# Design review: a nanobody against a bacterial DUF5678 domain-containing protein

This site on a bacterial DUF5678 domain-containing protein mixes nonpolar and charged surface. A helix presents proline and leucine among glutamates, nearby strands offer hydrophobic side chains and backbone groups, and the loops carry charges of both signs. A binder has to cover the nonpolar parts without stranding polar groups away from water.

Target sequence: MKAIDMTPIIKKYPGYFVALSYDRKEVLGKGHTPEEALEEANKKGYKDPILTKIPNENRSYLLCSRLNSHT

Starting nanobody (VHH): QVQLQESGGGLVQAGGSLRLSCAASGRTIVIDRMGWFRQAPGKEREFVAAVYYTDDGIYNADSVKGRFTISRDNAKNTVSLQMNSLKPEDTAVYYCAALVRESYPGLYRYYWGQGTQVTVSS

Predicted complex (target, then binder):
């Protein structure tokens, strides 16, 4: 199975942590913190998801954070 | 690629104290945060405490606030959890956890220790 198209996820969860299956085919959880996303995945029986932080779609915030975007 | 070693668990009477330690090792690791989760029998694993490596921020679950103190050793990738005023409901397997940045930007994984048993007798 090929990796999921991330475009719908990027639009739906800007600024969130999203928990994905190892093959990146399924969204297992989400949250404002990685702990929250992990907890949702764990409740569904997935103990070791891959986590990713979805960038904010608001490009003006990212541009305003120029050299300070690393966190 | 990250290895976590826990120590310090054991049996203690209610009202007593224990100190857990966890050392992280591994090739070229970038740790975002490190801390502790616990799992009591028949319950889901729950967050206990973490320290954020970017600003040394400390976060505790409400159930342990004021009783547990997480700290970081500046010279090493080591965190400790001082557990005071222990109650029987603190009985659980305590897992050290590290949220590690993967080489691909924006990806993170939790790495886990084997767990250490803490038993608080009344």
């Amino acid at each position: 199975m090929k990796a999921i198209d991330m475009t719908p996820i990027i639009k739906k969860y800007p600024g969130y942590f999203v928990a994905l299956s190892y093959d990146r085919k399924e969204v297992l959880g989400k949250g404002h913190t990685p702990e929250e996303a992990l907890e949702e995945a764990n409740k569904k029986g997935y103990k070791d998801p891959i986590l990713t932080k979805i960038p904010n779609e608001n490009r003006s915030y990212l541009l305003c954070s120029r050299l300070n975007s690393h966190t | 690629q990250v290895q976590l070693q826990e120590s310090g668990g054991g049996l203690v009477q209610a009202g007593g104290s224990l100190r857990l330690s966890c050392a992280a090792s591994g090739r070229t690791i970038v740790i975002d945060r490190m801390g502790w989760f616990r799992q009591a029998p028949g319950k889901e694993r729950e967050f206990v405490a973490a320290v954020y490596y970017t600003d040394d921020g400390i976060y505790n679950a409400d159930s342990v606030k004021g009783r547990f103190t997480i700290s970081r050793d500046n010279a090493k990738n080591t965190v400790s959890l001082q557990m005071n005023s222990l109650k029987p409901e603190d009985t659980a397997v305590y897992y050290c956890a590290a949220l590690v940045r993967e080489s691909y930007p924006g990806l993170y994984r939790y790495y886990w220790g084997q767990g250490t048993q803490v038993t608080v007798s009344s």

Every structure here is computed, and each effect on binding is estimated from the modelled interface rather than measured. Numbering is sequential along each chain, without an antibody scheme. Each mutant is made from the current lead, initially the starting nanobody, and compared with it.

## CDR3 along the target strand

Changing the binder's tyrosine 108 to leucine is strongly disfavored by the calculation. Tyr108, in CDR3, rests against target Leu51 and shares a backbone hydrogen bond with it, whereas the mutant cannot be placed reliably. Leucine could make the same backbone bond, so the loss probably reflects its smaller, branched side chain.

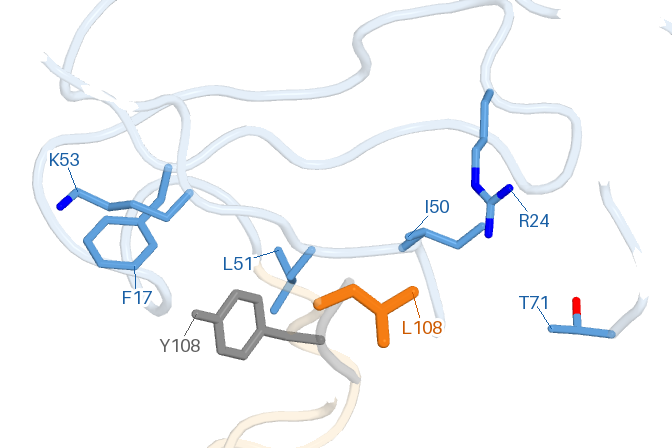
Tyrosine 108 to leucine near target Phe17, Leu51 and Lys53, with the old side chain gray, the new one orange and target residues blue. Throughout, dashed lines are the polar contacts of just the one model drawn; some don't hold up in repeat predictions, and the text doesn't count them.

Predicted affinity decreases when the binder's leucine 107 changes to tyrosine. Leu107 makes a nonpolar contact with target Ile50, and the mutant's binding geometry is uncertain. A rigid ring with a polar tip may suit this aliphatic partner less well.

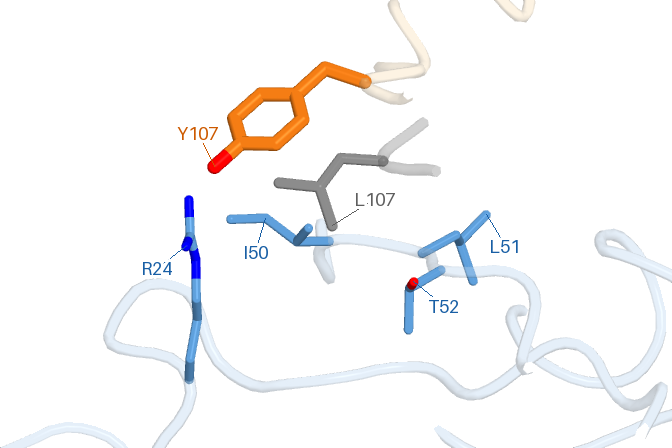
Leucine 107 to tyrosine, overlaid on the current lead's pose, beside target Arg24, Ile50 and Thr52.

Tyrosine 108 to arginine in the binder is predicted to destabilize the complex greatly. No dependable model shows what becomes of the contact with target Leu51, but a flexible, charged chain is plausibly a poor substitute for a ring there.

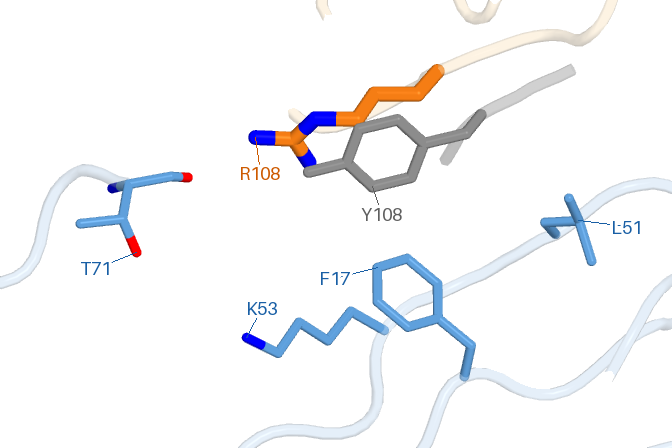
Tyrosine 108 to arginine, overlaid on the current lead's pose, near target Phe17, Leu51 and Lys53.

A mutant with two CDR3 changes, leucine 107 to methionine and tyrosine 110 to methionine, is predicted to be harmful. In the current lead, Leu107 meets target Ile50, while Tyr110 spans target Pro34 and Leu38 on the helix and Leu51 on the strand. Methionine keeps the hydrophobicity but loses both shapes, which may matter. The mutant's placement is unresolved, and neither change can be blamed alone.

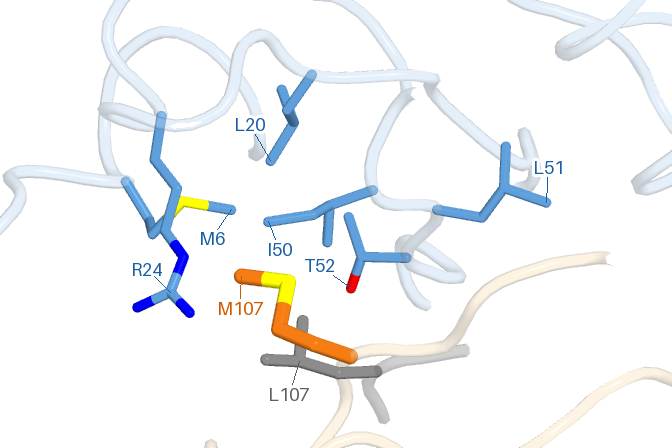
Leucine 107 to methionine, with target Arg24, Ile50, Leu51 and Thr52.

## CDR1 and CDR3 around the helix and strand

The calculation disfavors arginine 33 to proline in CDR1 combined with leucine 107 to phenylalanine in CDR3. The original side chains touch target Pro34 and Ile50, respectively. With both replaced and no trustworthy arrangement for the mutant, their effects cannot be separated.

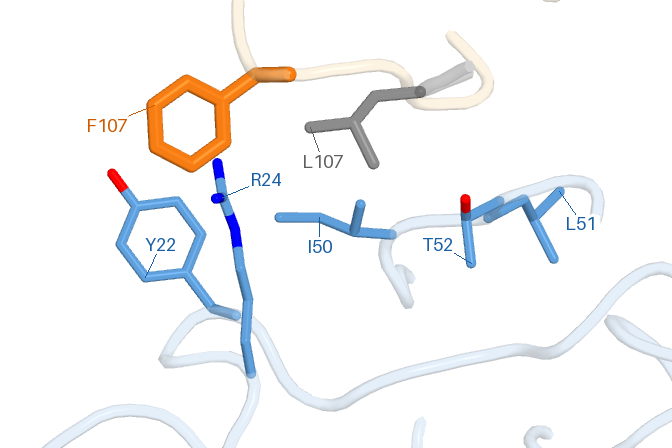
Leucine 107 to phenylalanine, superimposed on the current lead's pose, near target Tyr22, Arg24 and Ile50.

Predicted affinity decreases sharply on changing leucine 99 to glutamine in CDR3. Leu99 lies against the ring of target Pro34, and the mutant has no well-defined position. An amide likely pays a price for leaving water to face a surface that cannot satisfy its hydrogen bonds.

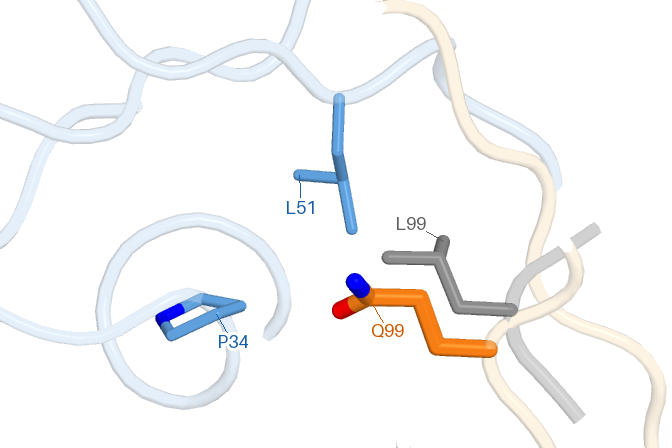
Leucine 99 to glutamine, with target Pro34 and Leu51.

Changing the binder's tyrosine 108 to aspartate is predicted to be very harmful. A short, charged group replaces the ring against target Leu51, and the modelled complex becomes unreliable. Since nonpolar, positive and negative replacements all fare badly, the likeliest common cause is loss of the tyrosine's broad aromatic surface.

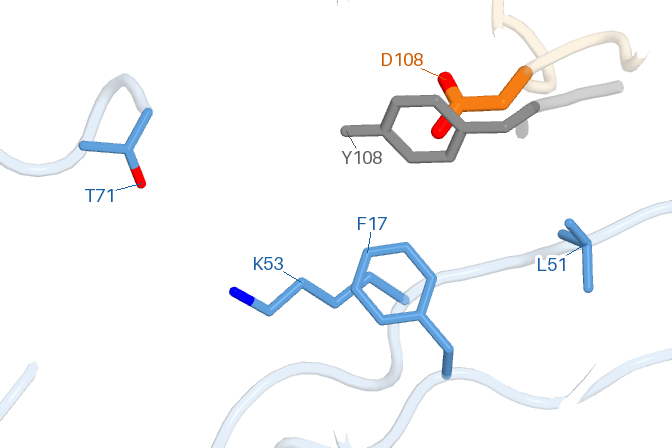
Tyrosine 108 to aspartate, laid over the current lead's pose, near target Phe17, Leu51 and Lys53.

On its own, arginine 33 to proline in CDR1 is heavily disfavored by the calculation. Proline removes the long side chain that reaches target Pro34 and restricts the backbone; either could matter, as the new geometry is uncertain. This mutant fares worse than the one that also carries Phe107, a difference the contacts do not explain.

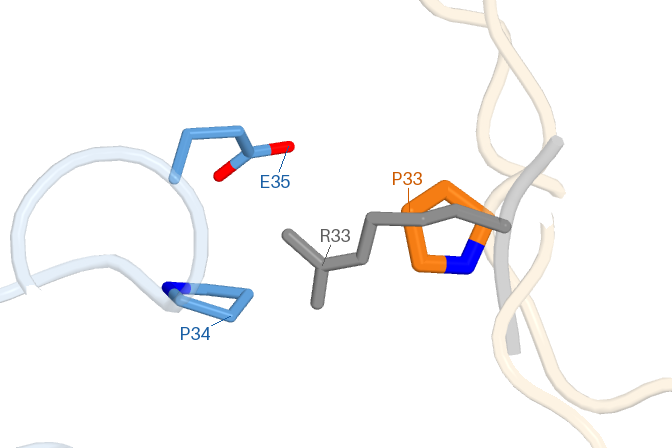
Arginine 33 to proline, laid over the current lead's pose, beside target Pro34 and Glu35.

## The middle of CDR3, and CDR1

Predicted affinity increases with tyrosine 104 to glutamate in CDR3. Tyr104 has no consistent partner, whereas Glu104 forms a salt bridge with Arg24 in a target loop. The gain probably comes from giving that positive charge a complementary group. This mutant becomes the current lead, and Glu104 is carried forward.

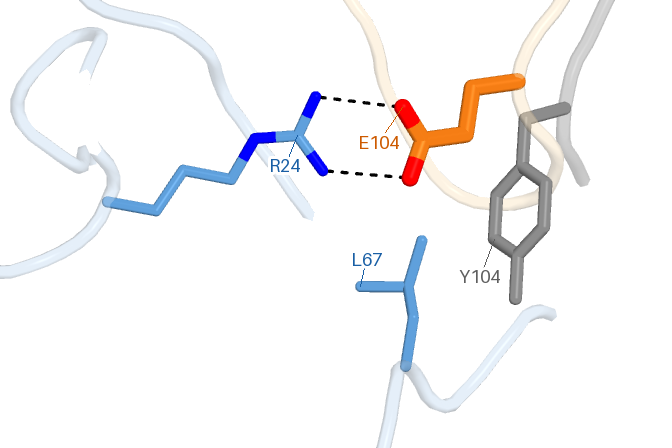
Tyrosine 104 to glutamate, with target Arg24 and Leu67.

Together, arginine 33 to methionine in CDR1 and proline 105 to glutamine in CDR3 are predicted to destabilize the complex severely. Arg33 contacts target Pro34, while Pro105 makes no lasting target contact but may hold its loop in shape. The mutant lacks a reliable binding mode, and either change could be responsible.

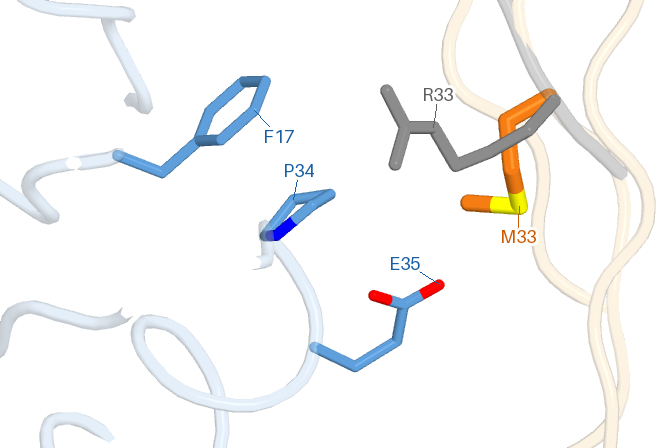
Arginine 33 to methionine, superimposed on the current lead's pose, near target Phe17, Pro34 and Glu35.

Glycine 106 to asparagine in CDR3 is favored by the calculation. The backbone hydrogen bond to target Thr52 remains, and the new side chain settles against target Tyr61. The binder's Leu107 also gains a contact with target Leu63. Adding a side chain seems to extend the interface onto this target loop without disturbing the strand contact. Asn106 joins Glu104 in the current lead.

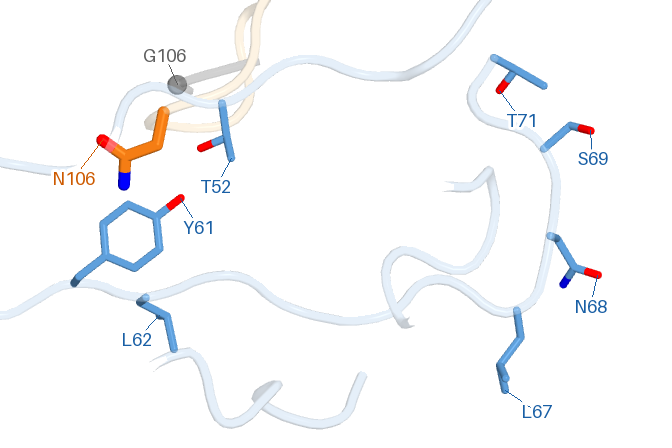
Glycine 106 to asparagine, with target Thr52, Tyr61 and Leu62.

## The face of the target helix

A mutant combining tyrosine 53 to tryptophan in CDR2 with tyrosine 110 to phenylalanine in CDR3 is predicted to stabilize the complex. Neither side chain at position 53 engages the target consistently. Phe110 keeps the contacts with target Pro34, Leu38 and Leu51 and adds Glu35. The binder's Tyr59 now lies against target Thr33 and Glu35, forming a hydrogen bond with the latter.

Removing the hydroxyl at position 110 may let the helix sit more snugly, but an indirect effect of Trp53 cannot be excluded. Both changes enter the current lead.

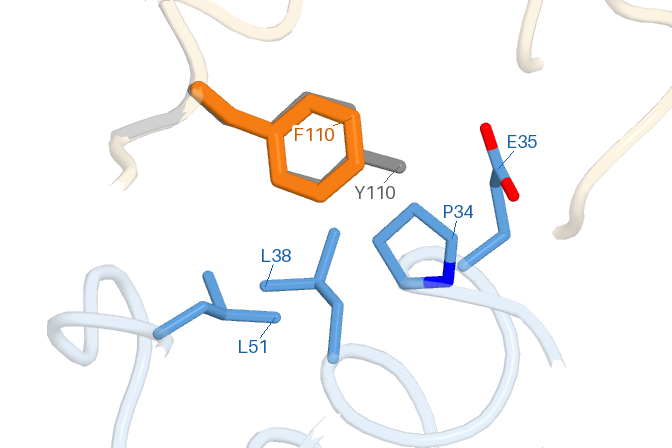
Tyrosine 110 to phenylalanine, among target Pro34, Glu35, Leu38 and Leu51.

Changing the binder's phenylalanine 110 to methionine brings a large decrease in predicted affinity. Met110 still reaches target Leu38 but gives up Pro34, Glu35 and Leu51. The rest of CDR3 also loses contacts present in the current lead: Leu107 leaves target Leu63, Arg109 leaves target Ile50, and Asn106 loses a hydrogen bond to the backbone of target Leu62. A new backbone bond between Asn106 and target Lys53 does not make up for this. The ring appears both to bridge helix and strand and to position the surrounding loop.

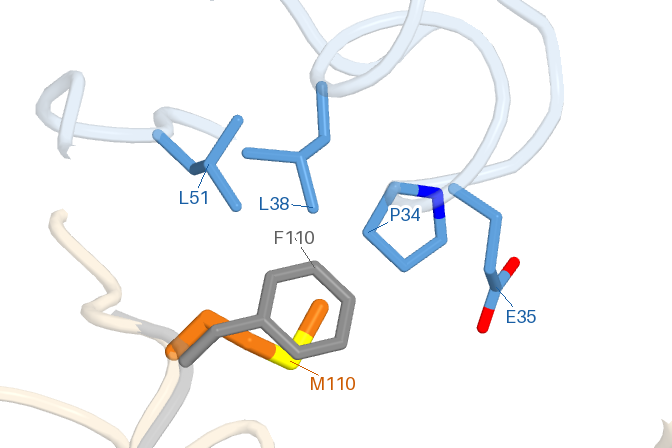
Phenylalanine 110 to methionine, among target Pro34, Glu35, Leu38 and Leu51.

Arginine 33 to aspartate in CDR1 is predicted to be highly harmful. The mutant cannot be positioned with confidence, but aspartate may be too short to preserve the contact with target Pro34. It would also bring negative charge toward target Glu35, although the current lead shows no salt bridge between that residue and Arg33.

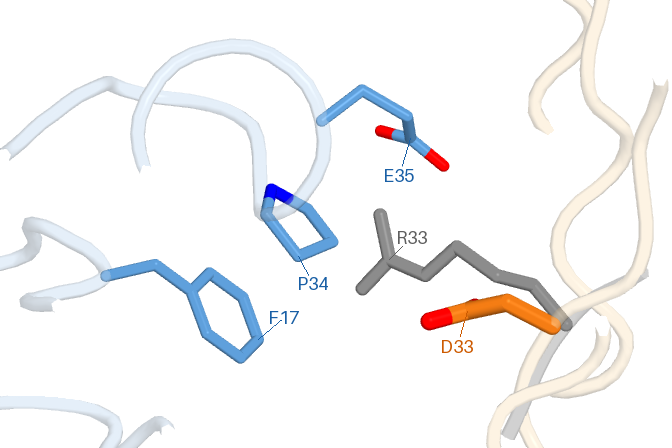
Arginine 33 to aspartate, overlaid on the current lead's pose, near target Phe17, Pro34 and Glu35.

The calculation strongly disfavors arginine 33 to isoleucine paired with leucine 99 to phenylalanine. Both binder residues touch target Pro34 in the current lead, where Leu99 also meets target Phe17. The mutant's contacts are uncertain and the changes are not tested separately, but the result suggests that hydrophobicity alone does not satisfy this patch.

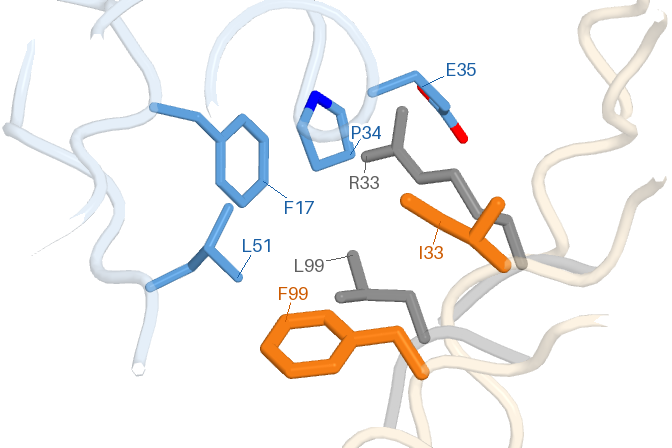
Leucine 99 to phenylalanine and arginine 33 to isoleucine, overlaid on the current lead's pose, near target Phe17, Pro34, Glu35 and Leu51.

## Around the target's acidic residues

Arginine 109 to lysine in CDR3 is predicted to be harmless, with no clear gain. Arg109 leans on target Ile50 and sits near the like charge of target Arg66; Lys109 instead forms a salt bridge with target Asp48. Better charge pairing may roughly cancel the lost packing. The current lead keeps Arg109.

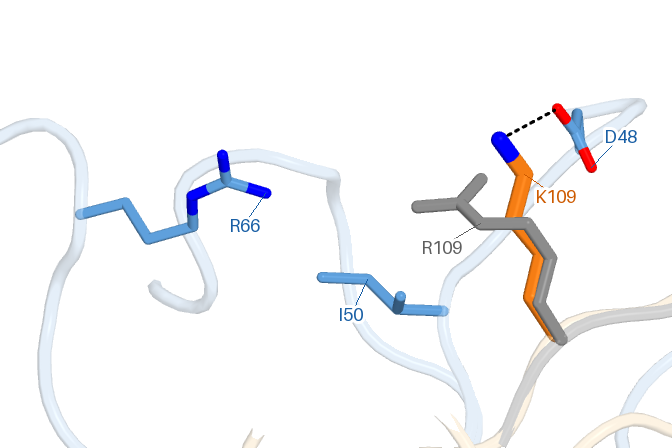
Arginine 109 to lysine, with target Asp48, Ile50 and Arg66.

Tyrosine 59 to aspartate in CDR2, made with phenylalanine 110 to glutamine in CDR3, is predicted to destabilize the complex greatly. The changes remove one ring from target Thr33 and Glu35 and another from between helix and strand, leaving no reliable model. Asp59 might repel target Glu35, and Gln110 might cover the nonpolar patch poorly, but their shares of the loss are unknown.

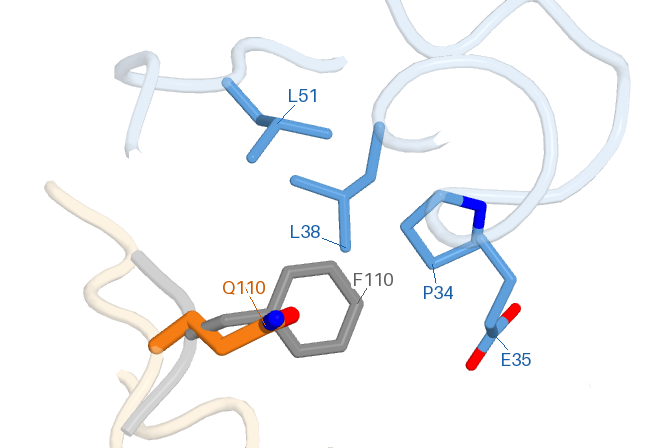
Phenylalanine 110 to glutamine, superimposed on the current lead's pose, among target Pro34, Glu35, Leu38 and Leu51.

## The whole interface

The best design overall carries tyrosine 53 to tryptophan, tyrosine 104 to glutamate, glycine 106 to asparagine and tyrosine 110 to phenylalanine. The calculation favors it over the starting nanobody by a wide margin, though its interface is predicted with only moderate confidence.

Final sequence: QVQLQESGGGLVQAGGSLRLSCAASGRTIVIDRMGWFRQAPGKEREFVAAVYWTDDGIYNADSVKGRFTISRDNAKNTVSLQMNSLKPEDTAVYYCAALVRESEPNLYRFYWGQGTQVTVSS

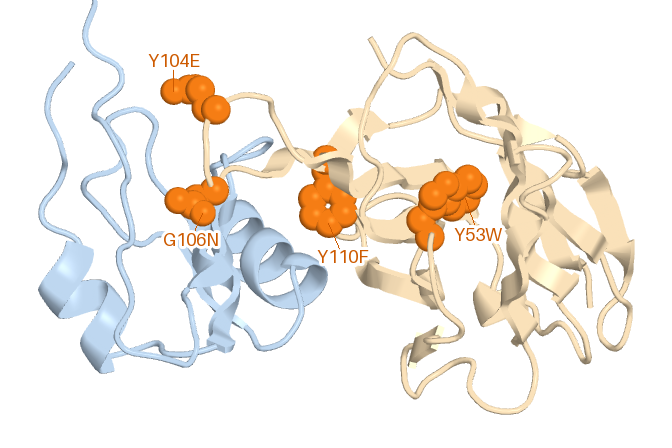
The whole final complex, with the target pale blue, the binder pale orange and side chains that differ from the start as orange spheres.

The predictions favor a binder with an aromatic core in CDR3: Tyr108 against target Phe17 and Leu51, with its backbone paired to the strand, and Phe110 between helix and strand. Around these, they favor keeping Arg33 and Leu99 against target Pro34, and Leu107 against target Ile50 and Leu63. The binder's Tyr59 and framework residues Phe37, Phe47 and Trp112 cover the helix and its edge in the model, though none is tested alone.

Toward the target loops, the predictions favor polar side chains with a specific partner: glutamate at binder position 104 for target Arg24, and asparagine at 106 for target Tyr61. Binder position 109 accepts arginine or lysine. The calculations argue against nonaromatic replacements at binder positions 108 and 110, tyrosine at 107, glutamine at 99, and proline or aspartate at 33.